Designing a nanobody against a bacterial aldo/keto reductase

The nanobody covers a mostly helical surface of a bacterial aldo/keto reductase, where small nonpolar side chains form a patch bordered by charged residues and histidine. All structures here are computed, and every verdict on binding is a prediction from a modeled interface, not a measurement.

Target sequence: IARWGVSNLDIKAMTRMEEIDGADRCQTNQVLYHLGSRGVEYDLLPFLRERDMPMMAYSPLGRGGLLEHPALRAVADRHATEPAQIALAALLRLEDVVLIPKASTVAHVEANAEALDIRLDEEDFAVLDHAFLPPTKPEPLVII

Starting nanobody: EVQLVESGGGLVQAGGSLRLSCVASGISISNHYLAWYRQPPGNERDWVATIFDDRINYADSVKGRFTVSRDNAKNTLYLQMNSLEPEDTATYYCWDYHNHIWGQGTLVTVSS

Modelled complex:
């Protein structure tokens, strides 16, 4: 196997994996990450960044209800777009994060790509961070 | 001219209460994302509370003591501050996210 990836590994598991022959070929760790579940930002994301390993965010639009949050609507209104695009754009501000949004149609692919062109400013992030609080302490990895 | 004007600040004893008002002119603040911030002397502006639609969020430091409300007919945002502590001493600002505008601020001083 020339390259491989893992999913749902916390820092302890990643550290143990580093003792395995071939561990240096691990390219990514796929974890739950969206505005409703930001715990990985505290220590896992910096840990992966130090290793030049991108974090792959699964379910980046969350599950029911996230996209109906008024804060996402407020920012979407300002940018003349939809809450889903804002939610994706917010995660894309982070270097070395790869999103895995569901895309079963050409229209879904185009919608997800539109988020790449959205430029959120400091006022936008003030709104989002107060609605979806960033972590202030280590949190257990959320697995769904 | 579009502006936000805060009022209601002043000197109050610890444990006391104040009600701040933020009156908008030249714009409607209905359906806007509005916030209260405060700047303690010599420090940066800190977020206090936010209101958008029917949702209100508070910073942990003021939760349970401060209450935000909005009167759309008067085009006014309110901050009711109860159980004031010296640490609440600051210039209080209102902010309209949709219009990118801040008020001039109203000073609140809480003495022990």
């Amino acid at each position: 196997i020339a390259r491989w990836g893992v999913s749902n590994l916390d820092i302890k598991a990643m550290t143990r994996m580093e003792e395995i022959d071939g561990a240096d070929r691990c390219q990514t760790n796929q974890v739950l990450y969206h505005l409703g579940s930001r715990g990985v930002e505290y220590d896992l994301l910096p840990f992966l960044r130090e290793r030049d390993m991108p974090m792959m965010a699964y379910s980046p639009l969350g599950r029911g209800g996230l996209l109906e949050h008024p804060a996402l609507r407020a920012v979407a209104d300002r940018h003349a777009t939809e809450p889903a695009q804002i939610a994706l754009a917010a995660l894309l501000r982070l270097e070395d994060v790869v999103l895995i949004p569901k895309a079963s149609t050409v229209a879904h692919v185009e919608a997800n790509a539109e988020a790449l062109d959205i430029r959120l400013d400091e006022e936008d992030f003030a709104v989002l961070d107060h609605a979806f609080l960033p972590p202030t302490k280590p949190e257990p990895l959320v697995i769904i | 001219e579009v502006q936000l004007v805060e009022s209601g600040g002043g000197l109050v004893q610890a444990g006391g209460s104040l009600r701040l008002s933020c009156v908008a002119s030249g714009i409607s603040i209905s359906n806007h994302y509005l916030a209260w911030y405060r700047q303690p002397p010599g420090n940066e502006r800190d977020w206090v509370a936010t209101i958008f639609d029917d949702r209100i969020n508070y910073a942990d430091s003021v939760k349970g003591r401060f209450t935000v409300s909005r009167d759309n007919a008067k085009n006014t945002l309110y901050l009711q501050m109860n159980s004031l502590e010296p640490e609440d001493t600051a210039t209080y600002y209102c902010w309209d996210y949709h219009n990118h505008i801040w008020g001039q601020g109203t000073l609140v001083t809480v003495s022990s």

Numbering runs sequentially along each chain, without an antibody scheme. The target's nonpolar patch includes P70, A74, V75 and V127, with R73, R78, E123, D124 and H130 around it. Each mutant is made from the current lead and compared with it, beginning with the starting nanobody.

What does Y33T, in the binder's CDR1, do?

Result: The mutant ranks worse. Y33 rests against target A74 and V127, and with threonine no reliable complex is modeled. The short, polar side chain probably covers these nonpolar residues poorly.

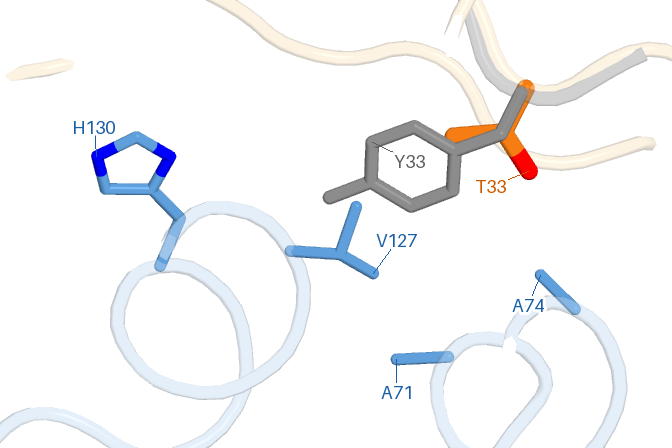
Y33T overlaid on the lead's pose, with the old side chain gray, the new one orange and target A71, A74, V127 and H130 blue. Throughout, dashed lines are the polar contacts of just the one model drawn; the text follows the consensus of the predictions, so the two can differ.

What about H32D, one position earlier in CDR1?

Result: Predicted affinity is higher, and this mutant becomes the current lead. Neither histidine nor the negatively charged aspartate keeps a contact with the target, so the contacts do not explain the gain.

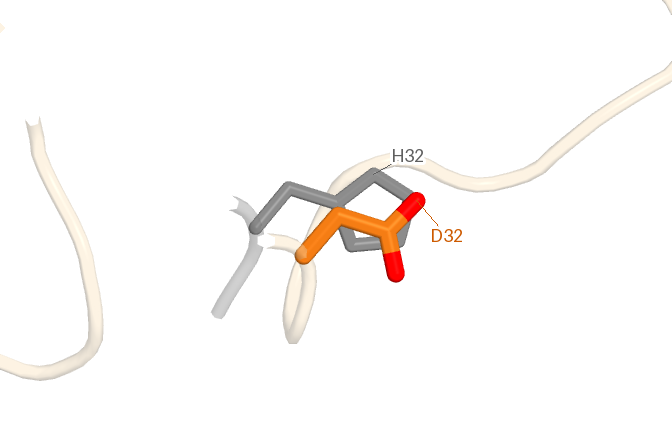
H32D, with no target residue near enough to draw.

How does R55K in CDR2 fare alongside Y97V and H98K in CDR3?

Result: Predicted binding is far weaker. In the current lead, R55 touches target P70, and H98 hydrogen-bonds to the backbone of target A74. Binder Y97 lies against target A74, V75, R78, E123, D124 and V127, hydrogen-bonding to R78 and D124. The mutant has no dependable pose. Losing so well-connected a tyrosine is a plausible cause, but the three effects cannot be separated.

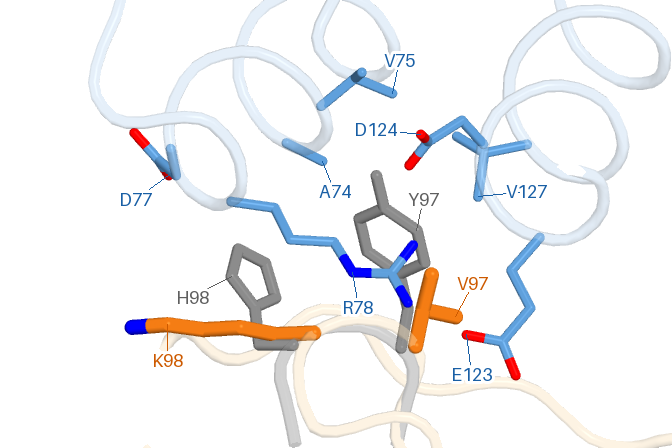
Y97V and H98K overlaid on the lead's pose, near target A74, R78 and D124.

What happens with F52N in CDR2 plus Y97F and H100D in CDR3?

Result: This combination ranks far worse. Binder F52 covers target P70, R73 and A74, while binder H100 hydrogen-bonds to target R78 and E123. Both rings go, along with the Y97 hydroxyl, and the mutant cannot be placed with confidence. No single substitution can be blamed.

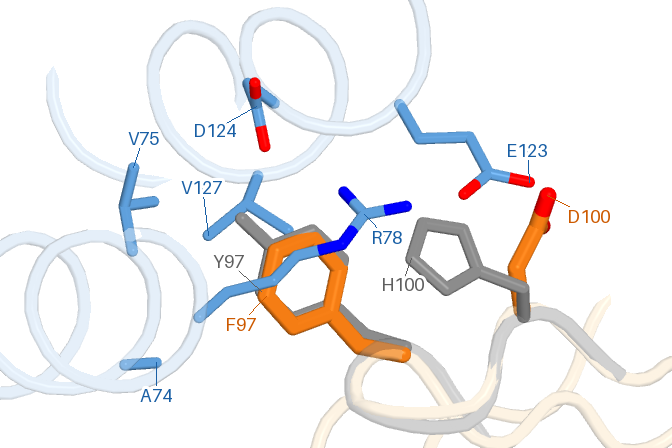
Y97F and H100D overlaid on the lead's pose, near target R78, E123 and D124.

How does Y33I, a branched hydrocarbon in CDR1, compare?

Result: Predicted affinity is much lower. No convincing arrangement replaces the tyrosine's packing on target A74 and V127. Nonpolar character alone seems insufficient at this position in the current lead.

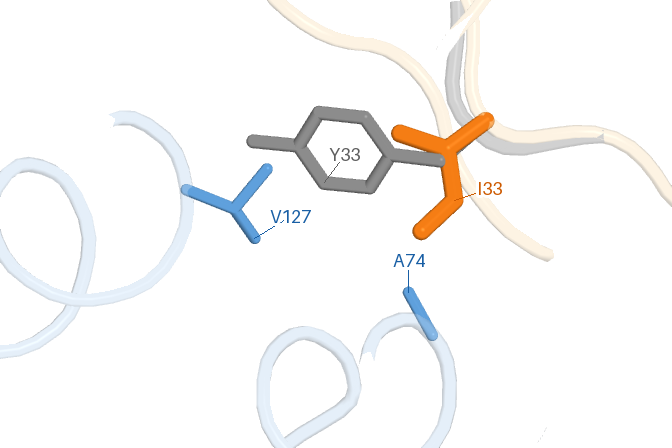
Y33I overlaid on the lead's pose, beside target A74 and V127.

What follows from Y97N alone in CDR3?

Result: The mutant ranks far worse, and its placement is uncertain. Asparagine can form hydrogen bonds, but it probably cannot both reach target D124 and cover V75 and V127 as tyrosine does.

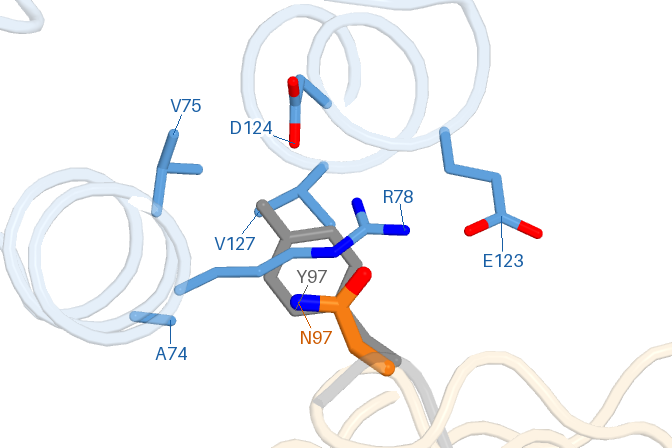
Y97N overlaid on the lead's pose, among target V75, R78, D124 and V127.

What if all three CDRs change, through Y33A, F52N and H98K?

Result: Binding is predicted to be much weaker. All three original residues touch target A74, and no trustworthy pose emerges without them. Stripping two aromatic rings from the nonpolar patch may contribute, though the lysine could also matter.

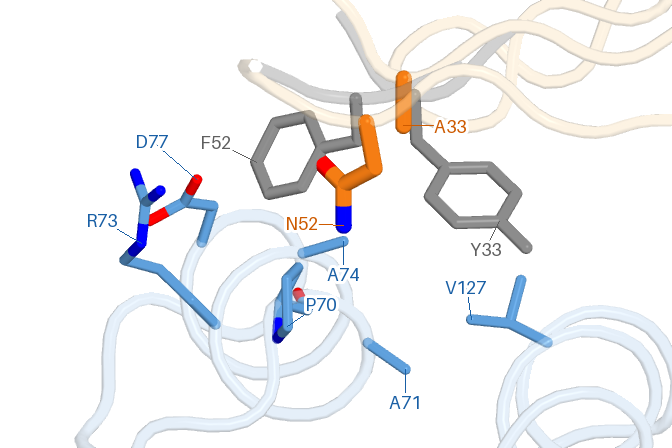
F52N and Y33A overlaid on the lead's pose, near target P70, A74 and V127.

And if the three CDRs take Y33I, I56T and H98N?

Result: The mutant ranks far better and becomes the current lead, with H32D retained. I33 keeps the tyrosine's contacts with target A74 and V127 and adds A71. Binder N98 gives up the histidine's hold on target A74, and binder position 56 has no lasting contact before or after.

The nanobody also shifts. Its framework residues Y37 and W47 gain hydrogen bonds to target H130, and W47 meets target L133. Meanwhile binder F52 leaves target A74, and binder D53 loses its salt bridge to target R73. Since Y33I alone ranks far worse, its effect appears to depend on the accompanying substitutions, perhaps through this new pose.

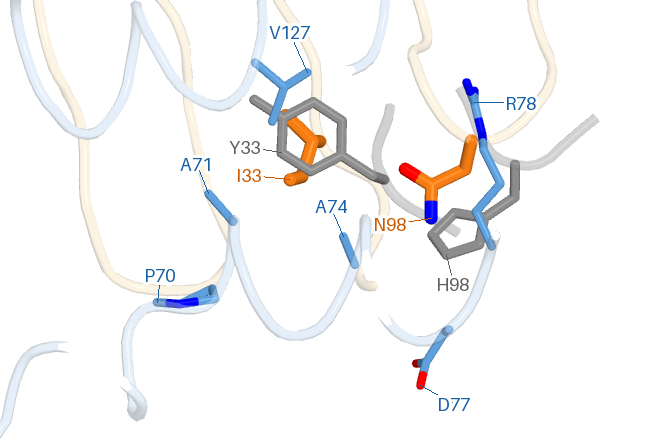
Y33I and H98N near target A71, A74, R78 and V127.

What does lengthening an acidic side chain in CDR2, with D54E, do?

Result: Predicted affinity is essentially unchanged, and the current lead stays. D54 only grazes target P70, and glutamate finds no steady partner. Binder Y97 loses its packing against target D124, at little apparent cost.

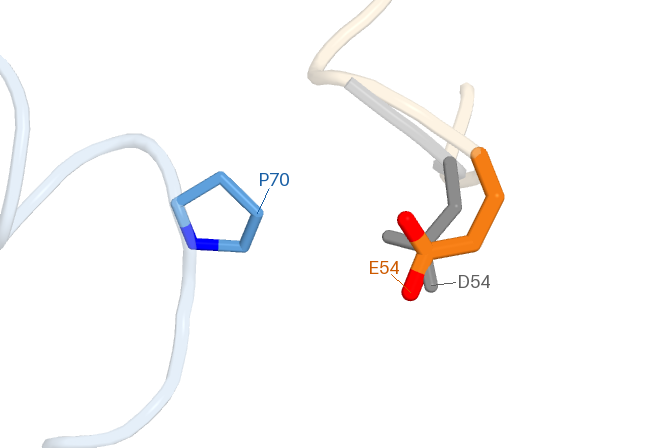
D54E beside target P70.

How does CDR3 respond to Y97W?

Result: Predicted binding is far weaker. The current lead's Y97 retains its packing and side-chain hydrogen bonds, and now also has a backbone hydrogen bond with target R78. Tryptophan yields no reliable complex, possibly because its double ring is too bulky and lacks the hydroxyl.

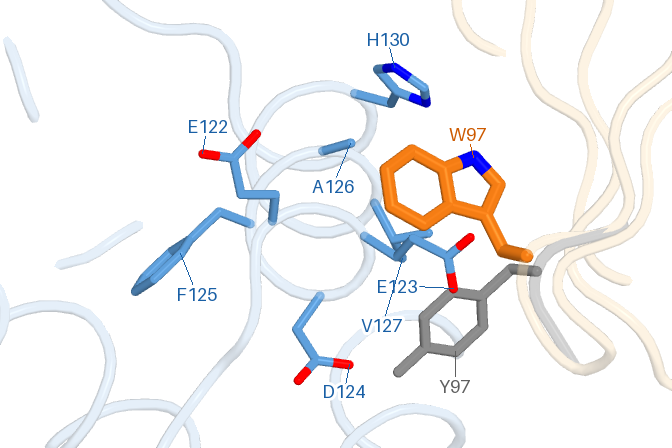
Y97W overlaid on the lead's pose, near target E123, D124, V127 and H130.

And how does it respond to Y97F?

Result: The mutant ranks worse. Phenylalanine still lies against target A74, V75, R78, E123 and V127, but loses the hydrogen bonds to R78 and all contact with D124. A new hydrogen bond from binder N57 to the backbone of target A131 does not make up the difference. Only the hydroxyl is removed, which suggests that it adds to what the ring provides.

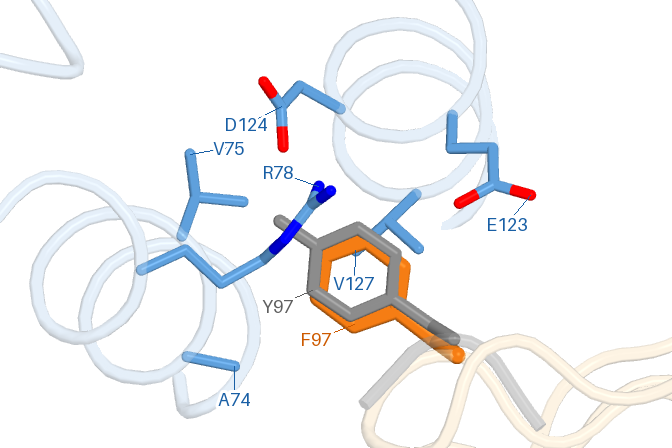
Y97F among target A74, V75, R78, E123, D124 and V127.

What does H100D in CDR3 do by itself?

Result: Predicted affinity is lower. Histidine hydrogen-bonds to both target R78 and E123, whereas aspartate loses those bonds and brings a negative charge close to E123. Repulsion probably adds to the loss, although binder N57 again gains a bond to the backbone of target A131.

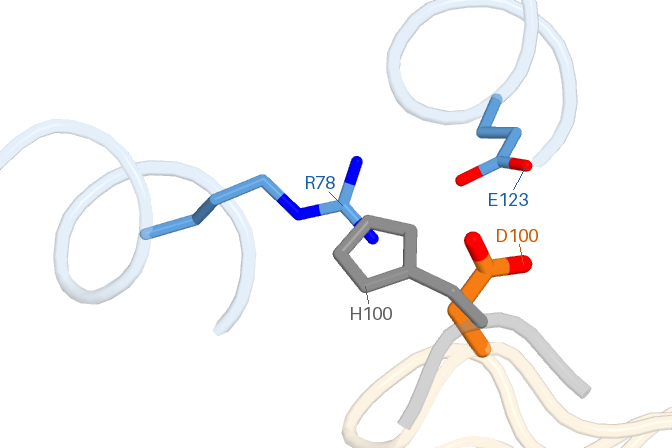
H100D beside target R78 and E123.

What about H100W at the same position?

Result: It ranks far worse, with no well-defined pose. Tryptophan is larger than histidine and lacks its hydrogen-bond-accepting nitrogen, so it probably cannot bridge target R78 and E123.

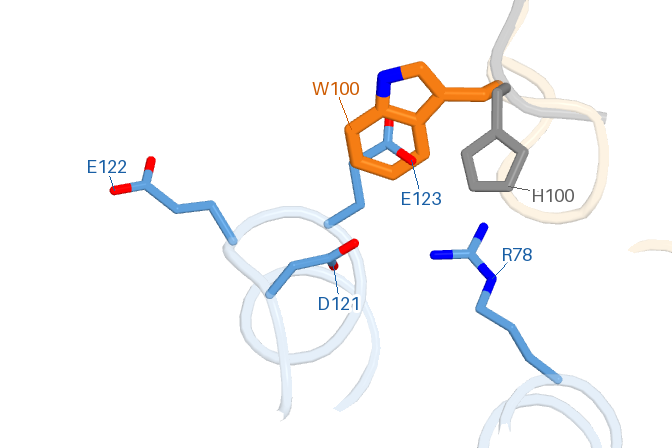
H100W overlaid on the lead's pose, near target R78, D121, E122 and E123.

How do I33P, F52N and H100D, one in each CDR, fare together?

Result: Predicted binding is much weaker. In the current lead, I33 covers target A71, A74 and V127, and F52 spans target H69, P70, A71, H130 and A131. The mutant cannot be positioned reliably. H100D is already unfavorable alone, and disturbing these two packing residues plausibly deepens the loss.

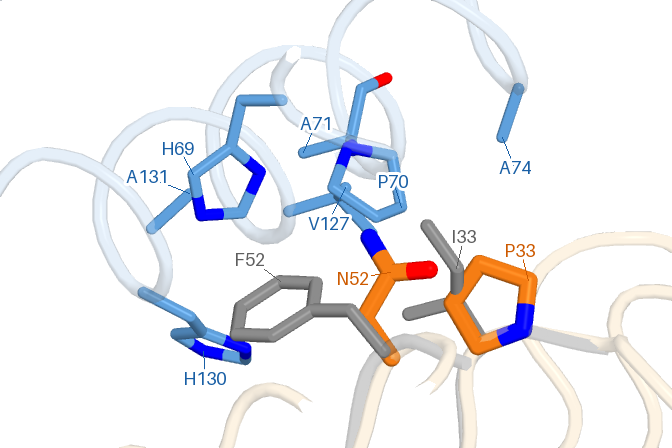
F52N and I33P overlaid on the lead's pose, near target P70, A71, V127 and H130.

What is the effect of F52E alone in CDR2?

Result: Predicted affinity is far lower, and no credible pose is found. Phenylalanine links the target stretches around P70 and H130. Glutamate likely offers too little flat, nonpolar surface, and its charge would be costly to bury.

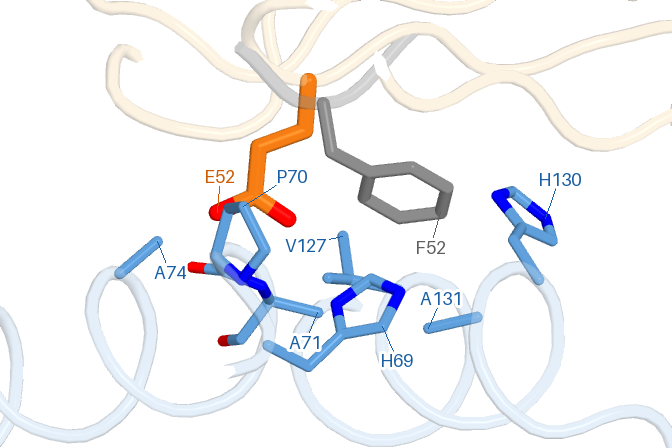
F52E overlaid on the lead's pose, among target H69, P70, A71, H130 and A131.

What comes of T50H and N57G in CDR2 with Y97I in CDR3?

Result: The mutant ranks far worse. Binder T50 hydrogen-bonds to target H130, while binder N57 bonds to that residue's backbone and touches target L133. With these and Y97 replaced, the binding arrangement is unresolved. Two hydrogen-bond networks change at once, so their shares of the loss are unknown.

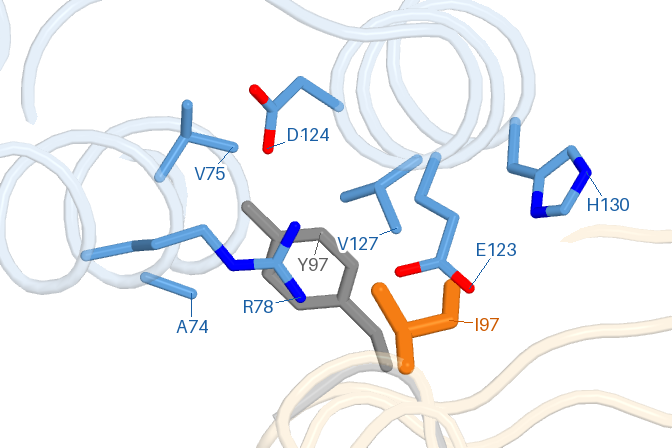
Y97I overlaid on the lead's pose, near target R78, D124, V127 and H130.

How does N57W in CDR2 compare?

Result: Much weaker binding is predicted. Asparagine's contacts with target H130 and L133 give way to an uncertain pose. Tryptophan may crowd this corner and forfeit the bond to the backbone.

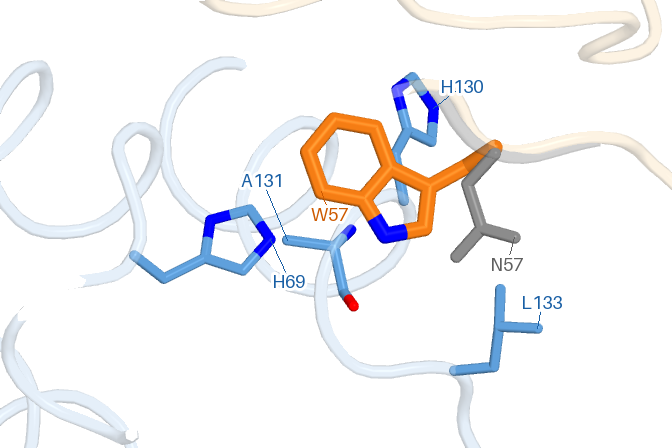
N57W overlaid on the lead's pose, near target H69, H130, A131 and L133.

The best design carries H32D, Y33I, I56T and H98N. It ranks far better than the starting nanobody, and its interface is predicted with moderate confidence.

Final nanobody: EVQLVESGGGLVQAGGSLRLSCVASGISISNDILAWYRQPPGNERDWVATIFDDRTNYADSVKGRFTVSRDNAKNTLYLQMNSLEPEDTATYYCWDYNNHIWGQGTLVTVSS

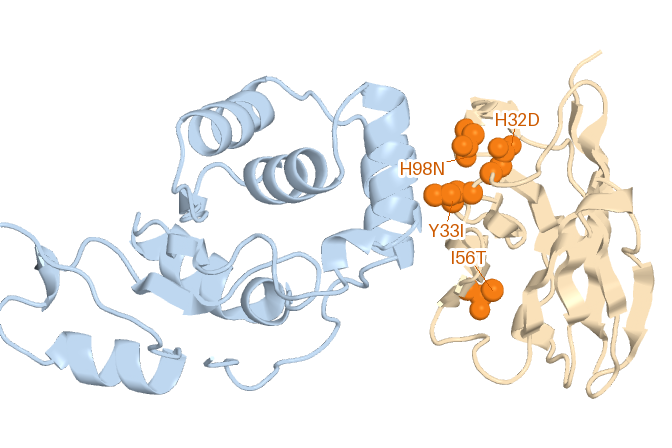
The final complex, with the target pale blue, the binder pale orange and side chains that differ from the start as orange spheres.

Against this target, the predictions favor tyrosine at binder position 97, with a ring for the nonpolar patch and a hydroxyl for target R78 and D124. Nearby, they favor histidine at binder position 100 to link target R78 and E123. The binder's aromatic F52 and nonpolar I33 extend the packing, though isoleucine is favored only in the mutant that also brings I56T and H98N. Target H130 is surrounded by hydrogen bonds from binder Y37, W47 and the compact, polar T50 and N57. Binder D32 is preferred for reasons the contacts do not reveal.

The predictions disfavor shrinking binder Y97 or removing its hydroxyl, placing tryptophan at binder positions 57, 97 or 100, and putting an acidic side chain at binder positions 52 or 100.